Mutating a minibinder against stringent starvation protein B

Target, stringent starvation protein B from Alphaproteobacteria: MSDDQISMDHMDYANLTQTALRGVIRSALTRATTPEGLPGEHHFYVTFLTRFEGVQVPADLLAKYPHDITIVLQHQFRDLKVLENLFTVTLSFGGAPKVLVVPYTAITRFYDPSVQFILEFDVVEGDEDEDDLSQDLSITPMANTDKPDTLPEDAGPKVVSLDQFRKK

Starting minibinder, 67 residues: SDESRRRRIELFMEFLMDRVLRLLEAGGDNDERIESLIDQFENYIEINGGDDEEALRRFRRFIRRNR

Computed backbone of the complex, before any changes:
């Protein structure tokens, strides 16, 4: 129960920021649909909640992955279509083609291993409208990220995450 | 090529290993969710052209070591 000295964030900047960063995902996926394709070794691991509103996965996949799944968009995908609020793609599971429909709001993690770029999102189902006024900004602790920038034995660039809000 | 395939398998395994660590840190009963990650890795190996028994053994050993 916070109270008297904390200003309420009526702009909901935490949510605006997450929405803008989901736009990064859409832009990256759109580039994968071009005839030139992705440059270099870029490819994507996309983690999404399988039971989130608007997600459509075949029933056998939902039974197997009732919480979330990570898909890889590199060589073994077909028919990637990137729309304003969702993408669709065909992937192979157990040797059979499966069509997936994924709203960007269902995505909890987006990772490009070629440059170790990662976005992570807190996805909350059933949140209340009043909670939008104060929630994410007041509880956006940098410490809840598990981005150990200090892993010197690992090669490659550092990861960029929403949880680095304080490091500006 | 074999080198490219092994690198793709290694990268995905490392991503899933991080997922396992986060599940274990969260606590509780994660047996079903860990089994789902193992199954996702097996499917990925199959799609990438075969059976990489060594990679699968390494992933399962990682899980055992951290439980």
């Amino acid at each position: 129960m916070s109270d008297d000295q904390i200003s309420m964030d009526h702009m909901d900047y935490a949510n605006l920021t997450q929405t803008a960063l989901r736009g990064v995902i859409r832009s990256a996926l759109t580039r994968a649909t071009t005839p030139e394709g992705l440059p270099g070794e870029h490819h994507f691991y996309v983690t999404f909640l399988t039971r989130f509103e608007g997600v459509q996965v075949p029933a056998d996949l939902l039974a197997k992955y009732p919480h979330d799944i990570t898909i890889v968009l590199q060589h073994q995908f077909r028919d990637l279509k990137v729309l304003e609020n969702l993408f669709t793609v065909t992937l192979s599971f157990g040797g059979a083609p499966k069509v997936l429909v994924v709203p960007y709001t269902a995505i909890t993690r987006f990772y490009d291993p070629s440059v170790q770029f990662i976005l992570e999102f807190d996805v909350v189902e059933g949140d209340e409208d009043e909670d939008d006024l104060s929630q994410d900004l007041s509880i956006t602790p940098m410490a809840n990220t598990d981005k150990p920038d200090t892993l010197p034995e690992d090669a490659g660039p550092k990861v960029v995450s929403l949880d680095q809000f304080r490091k500006k | 090529s074999d080198e490219s395939r092994r690198r793709r398998i290694e990268l995905f395994m490392e991503f899933l290993m991080d997922r396992v660590l986060r599940l274990l840190e969260a606590g509780g009963d994660n047996d079903e969710r860990i089994e789902s990650l193992i199954d996702q890795f097996e499917n990925y190996i199959e799609i990438n052209g075969g059976d990489d028994e060594e990679a699968l053994r390494r992933f399962r050993r990682f899980i055992r070591r951290n439980r």

The site centred on target strand residues Y45, T70 and V72, with R109 and Y111 nearby and loops contributing Y65, H67 and Q74 to Q76. Binder helices 1 and 2 lay against it. All structures and binding effects below were computed, not measured. Each round mutated the template, meaning the best design so far.

Round 1. L11H/I47Q replaced a helix 1 leucine touching target P113 and a helix 2 isoleucine touching target Q76 and S92. With these mutations, predicted binding weakened. The pose shifted: H11 still met target P113 and Q47 hydrogen-bonded to the target S92 backbone, but binder N43 lost its bond to target G94. The new polar contact may not have repaid the lost packing.

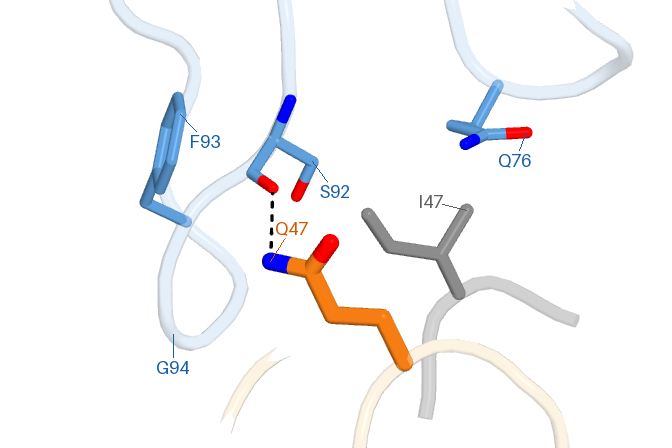
I47Q near target Q76, S92 and G94, with the old side chain gray, the new one orange and target residues blue. In every panel, a dashed line is a polar contact in that particular model; a bond that most other predictions lack is treated as absent in the text.

Round 2. R8L/N43F changed an arginine resting on target Q74 and H75, and an asparagine that touched target F93 and bonded to the G94 backbone. Predicted affinity fell far below the template's. No reliable pose emerged; both replacements were nonpolar, and phenylalanine could not have kept the side-chain hydrogen bond.

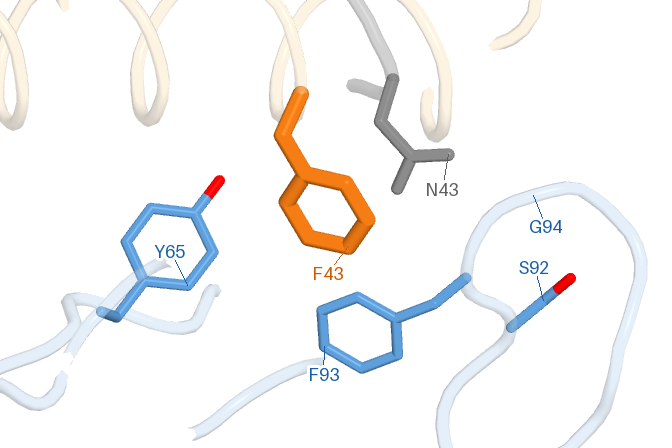
N43F near target Y65, F93 and G94.

Round 3. F12V/F15D replaced two helix 1 rings. F12 lay on target Y45, T70 and V72, with a backbone hydrogen bond to Y45, while F15 covered target Y45, T70, R109 and Y111. Modelled binding went down sharply. The binder could not be placed with confidence, plausibly because a small branched residue and a carboxylate left this surface poorly covered.

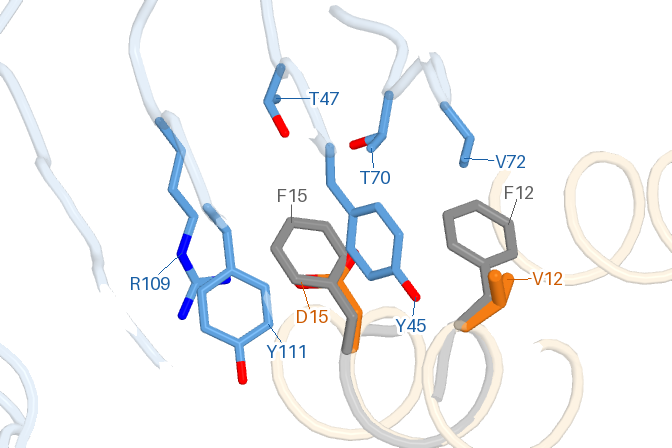
F12V/F15D, overlaid on the template pose, near target Y45, T70, V72 and Y111.

Round 4. R22K/Q40K altered an arginine paired with target E120 and close to R109, and a glutamine that lay against target Y65 and I69 and bonded to the T70 backbone. The pair greatly weakened the predicted interaction. The pose was uncertain; lysine may have been a poor substitute for a neutral amide fitted against backbone.

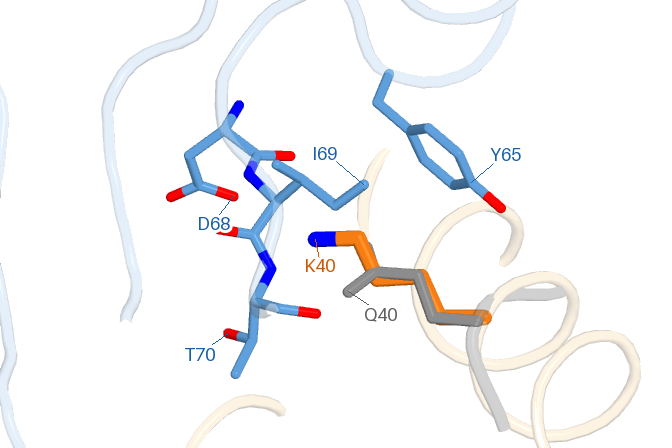
Q40K, overlaid on the template pose, near target Y65, I69 and T70.

Round 5. L11S/I47Q revisited the residues touching target P113, Q76 and S92. It appeared to have little effect on predicted binding, and the template was kept. S11 hydrogen-bonded to target Y45, and the shifted pose again traded the target G94 bond for one to S92. Only position 11 differed from round 1, so serine suited this background better than histidine, perhaps through its new bond.

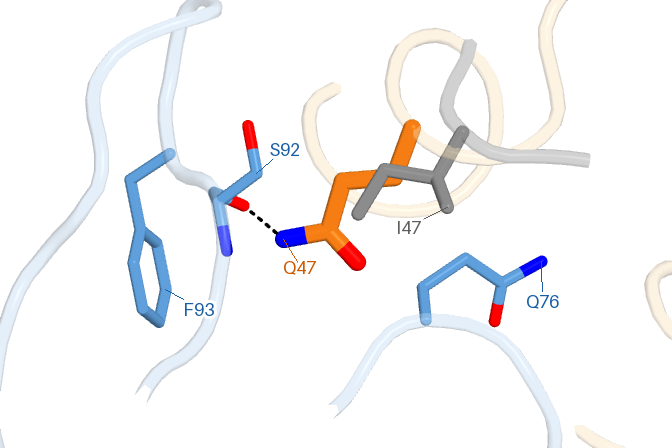
I47Q near target Q76, S92 and F93.

Round 6. F12H/D39E changed the ring over target Y45, T70 and V72, and an aspartate hydrogen-bonded to target Y65. With this pair, computed binding weakened greatly. There was no dependable pose to inspect. A more polar ring or a longer acid could each have spoiled the fit.

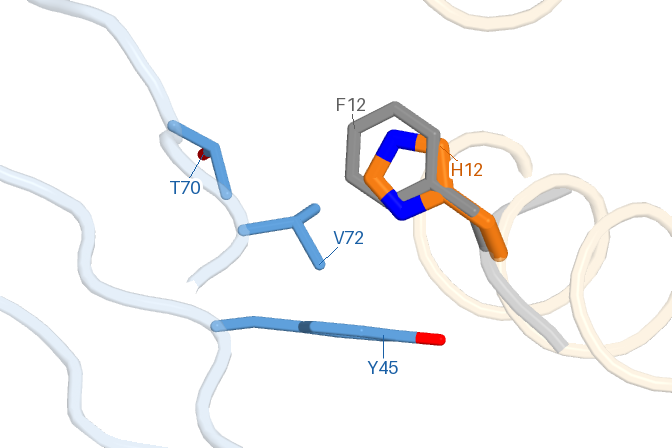
F12H, overlaid on the template pose, near target Y45, T70 and V72.

Round 7. F15I/D39S replaced the ring spanning target Y45, T70, R109 and Y111, and the aspartate on target Y65. Predicted affinity showed a steep decline from the template. Contacts could not be assigned, but isoleucine lacked the flat face that probably suited those tyrosines, and serine had less reach than aspartate.

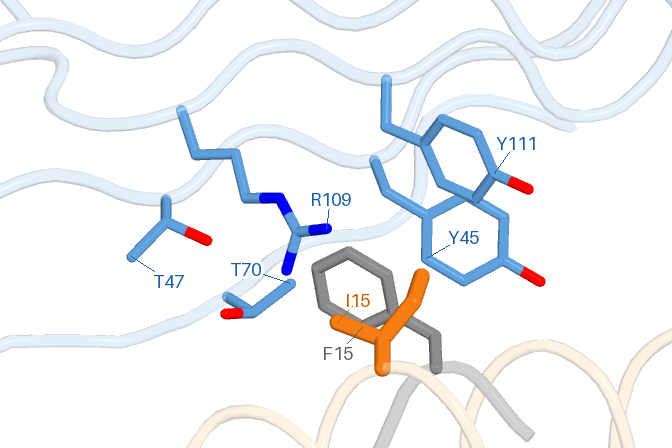
F15I near target Y45, R109 and Y111.

Round 8. Q40E/Y44F changed the glutamine bonded to the target T70 backbone and a tyrosine touching target V72. Modelled binding stayed about level, and the template stood. The binder took a different pose, with E40 salt-bridged to target R109 and F44 on target Y45, T70 and V72. These contacts apparently made up for those given up.

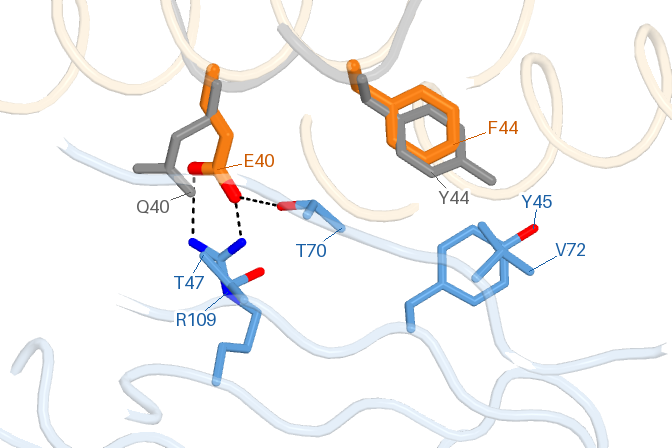
Q40E/Y44F near target Y45, V72 and R109, with the old binder overlaid on the new pose.

Round 9. R19S/Q40K replaced an arginine that paired with target D68 but sat near target R109, and the glutamine at target Y65, I69 and T70. The mutations severely weakened the predicted interaction, leaving no trustworthy pose. Q40K was shared with round 4 and so became the likelier cause, although it was not tested alone.

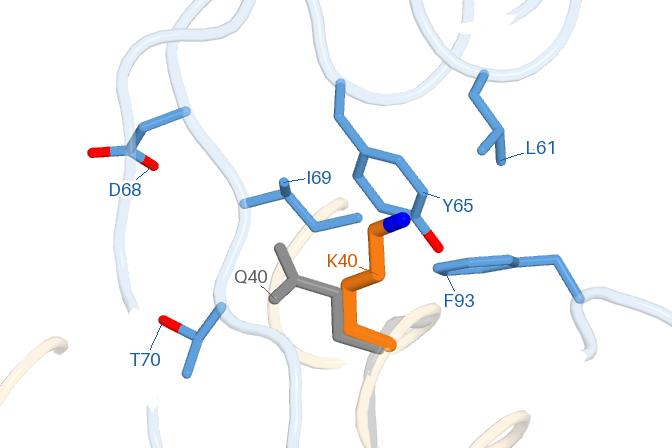
Q40K, overlaid on the template pose, near target Y65, D68, I69 and T70.

Round 10. F15Y/R33N added a hydroxyl to the ring on target Y45, T70, R109 and Y111, and shortened an arginine bonded to target H67 and D68. This appeared to impair modelled binding. Y15 gained a hydrogen bond to target T47 but left T70, while N33 only touched target H67. Contacts with target Q74 and G94 also disappeared, so the losses probably outweighed the new bond.

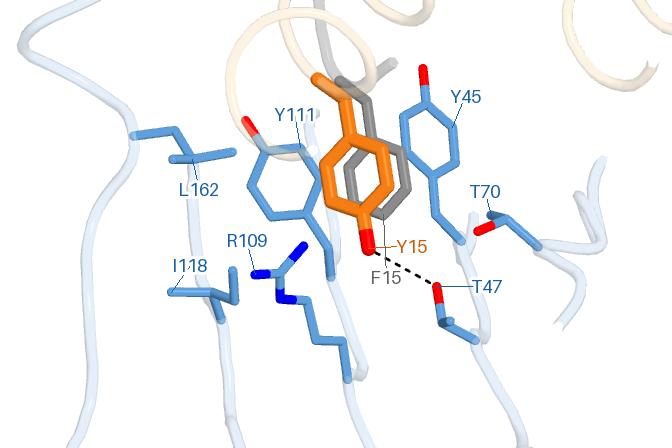
F15Y near target Y45, T47, T70 and Y111.

Round 11. E10A/R19Q changed a glutamate with no lasting target contact and the arginine near target D68 and R109. With these mutations, predicted binding improved, and the variant became the template. A10 made no steady contact, while Q19 hydrogen-bonded to target T70. That bond and relief from repulsion by R109 may have outweighed the lost salt bridge, though alanine could also have stabilized the helix.

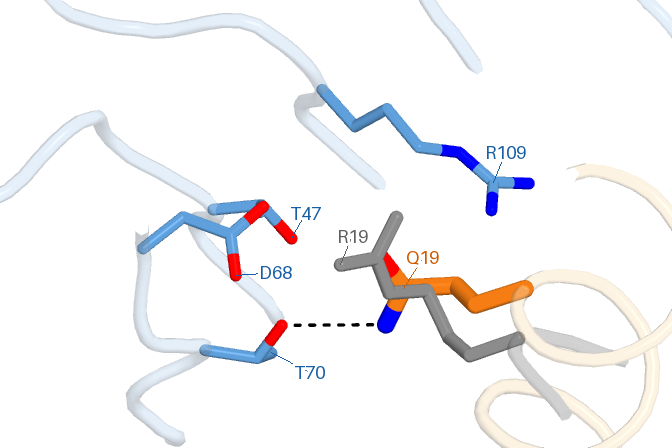
R19Q near target D68, T70 and R109.

Round 12. F12L/R58V replaced the ring on target Y45, T70 and V72, and a helix 3 arginine outside the interface. Expected affinity dropped far below the template's, and the pose was unresolved. As in rounds 3 and 6, losing F12 was the likely cause, although valine might also have destabilized helix 3.

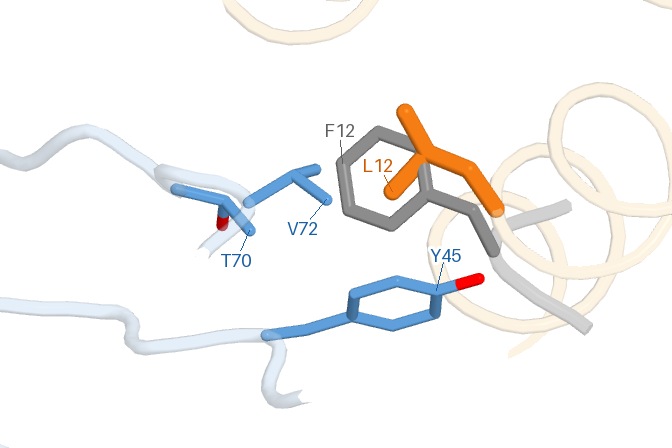
F12L near target Y45, T70 and V72.

Round 13. F15L/Q40T changed the ring against target Y45 and Y111 and the glutamine reaching the target T70 backbone. Computed binding went down steeply. No convincing pose remained; leucine may have covered less surface, and threonine was probably too short for the backbone bond.

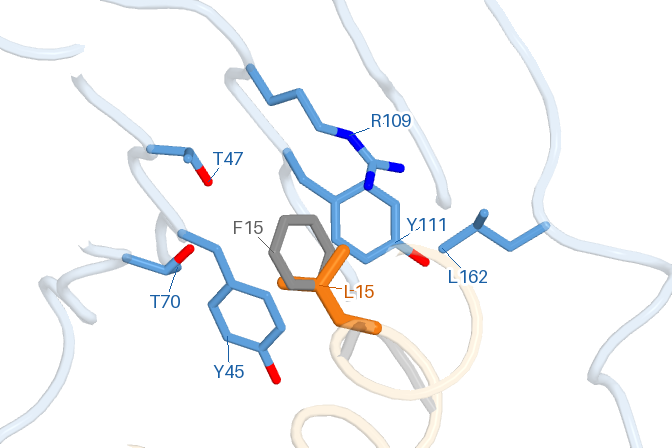
F15L, overlaid on the template pose, near target Y45, T70 and Y111.

Round 14. Q19S/N43D replaced the glutamine bonded to target T70 and the asparagine at target F93 and G94. The pair strengthened the predicted interaction and was carried forward. S19 hydrogen-bonded to target R109, D43 formed a salt bridge with target K64 and a hydrogen bond with Y65, and binder D39 gained a backbone bond to that tyrosine. Better polar matching on either helix could explain the gain.

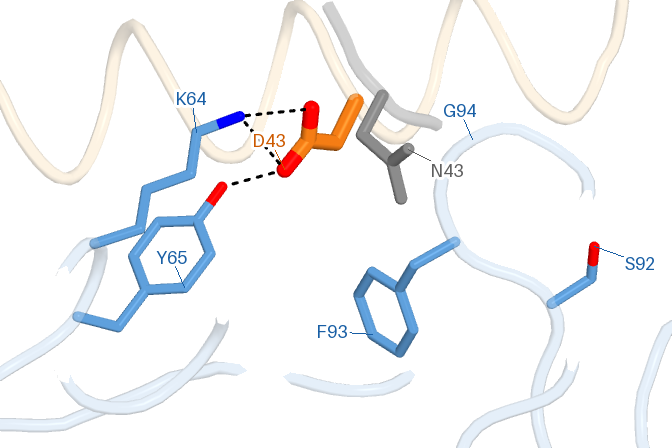
N43D near target K64, Y65 and F93.

Round 15. L11I/I47V altered a leucine now just grazing target Y45 and the isoleucine on target Q76. It appeared to impair predicted binding severely, with no reliable pose. The modest old contacts did not explain so large a loss; branching close to the backbone at position 11 may have strained helix 1.

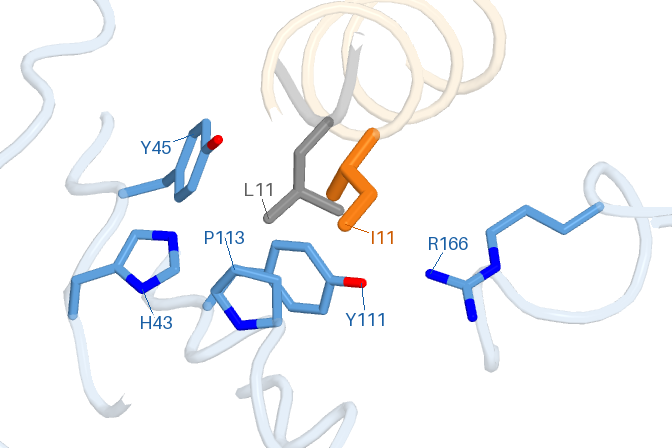
L11I near target H43, Y45 and P113.

Round 16. L11I/F15W changed the same leucine beside target Y45 and enlarged the ring on target Y45, T70, R109 and Y111. With both, modelled binding weakened greatly, and placement was uncertain. Tryptophan may have been too bulky, but L11I, shared with round 15, was also suspect.

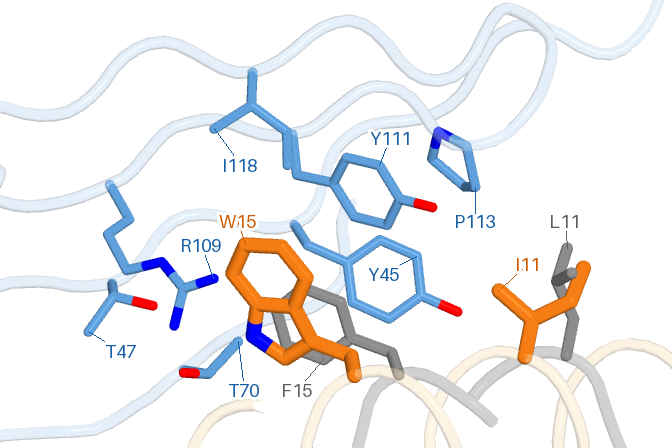
L11I/F15W near target Y45, R109, Y111 and P113.

Round 17. L11F/L21A replaced the leucine skimming target Y45 and another without steady target contact. Predicted affinity declined sharply from the template. F11 only brushed target Y45 and P113, binder D18 approached the like-charged target E120, and binder R22 lost its packing against target R109. L21A might have loosened the binder's own fold, but the mutations were not separated.

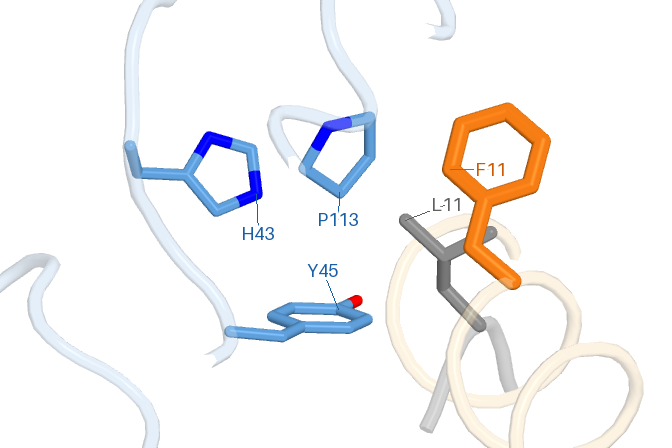
L11F near target H43, Y45 and P113.

Round 18. S19W/S36F enlarged one serine bonded to target R109 and another lightly touching target Y65 and D68. Computed binding went far down. No pose was dependable, possibly because the large rings crowded a polar part of the interface.

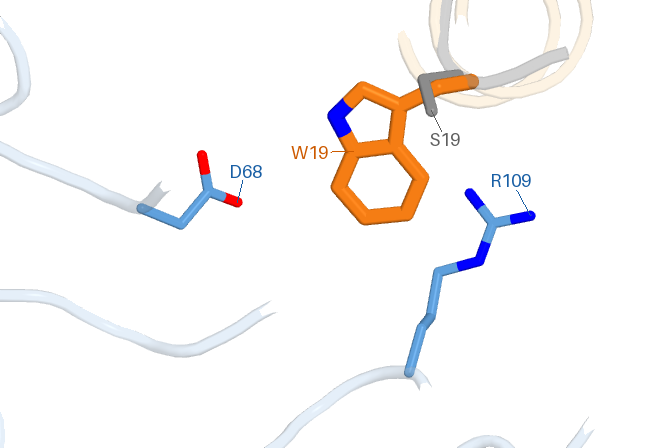
S19W, overlaid on the template pose, near target D68 and R109.

Round 19. E46Q/N48L changed helix 2 residues in faint contact with target G94 and Q76, respectively. The pair strengthened the predicted interaction and entered the template. Q46 had no persistent target contact and L48 still only grazed Q76, so contacts did not explain the gain. Leucine's preference for helices may have contributed.

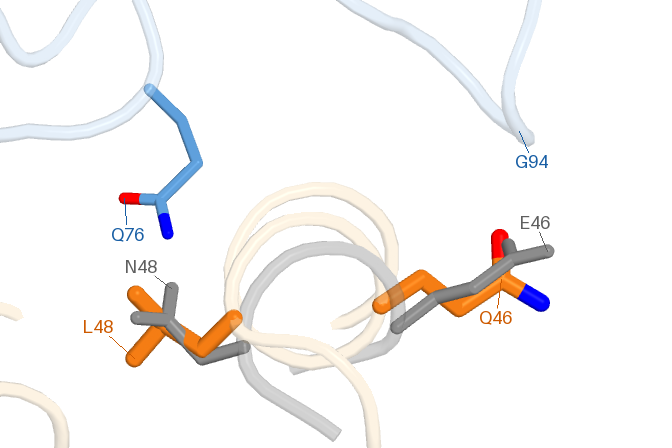
E46Q/N48L near target Q76 and G94.

The best design came from round 19 and carried E10A/R19S/N43D/E46Q/N48L. It had a confidently modelled interface and was predicted to bind far better than the start.

Final sequence: SDESRRRRIALFMEFLMDSVLRLLEAGGDNDERIESLIDQFEDYIQILGGDDEEALRRFRRFIRRNR

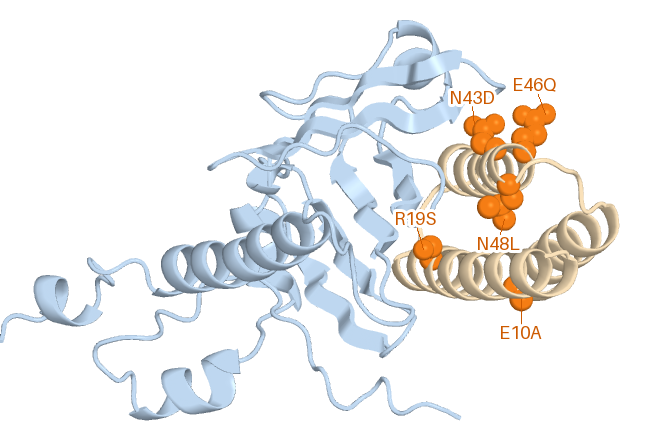
The final complex, with the target pale blue, the binder pale orange and side chains that differ from the start as orange spheres.

On helix 1, the predictions favored phenylalanine at binder positions 12 and 15, covering target Y45, T70, V72 and Y111. Every variant replacing either fared worse, though always with a second mutation present. Beside target R109, they favored a neutral polar residue at position 19, with serine in the best design. That design also kept binder R8 on target Q74 and H75, and salt bridges from binder D18, R22 and R33 to target R109, E120 and D68, respectively.

On helix 2, the favored arrangement had binder Q40 bonded to the target T70 backbone, D39 and D43 at target K64 and Y65, Y44 on target V72, and I47 on target Q76 and F93. Within the limits of paired mutations, the predictions argued against lysine or threonine at binder position 40, large rings at 19, 36 or 43, and isoleucine, phenylalanine or histidine at 11.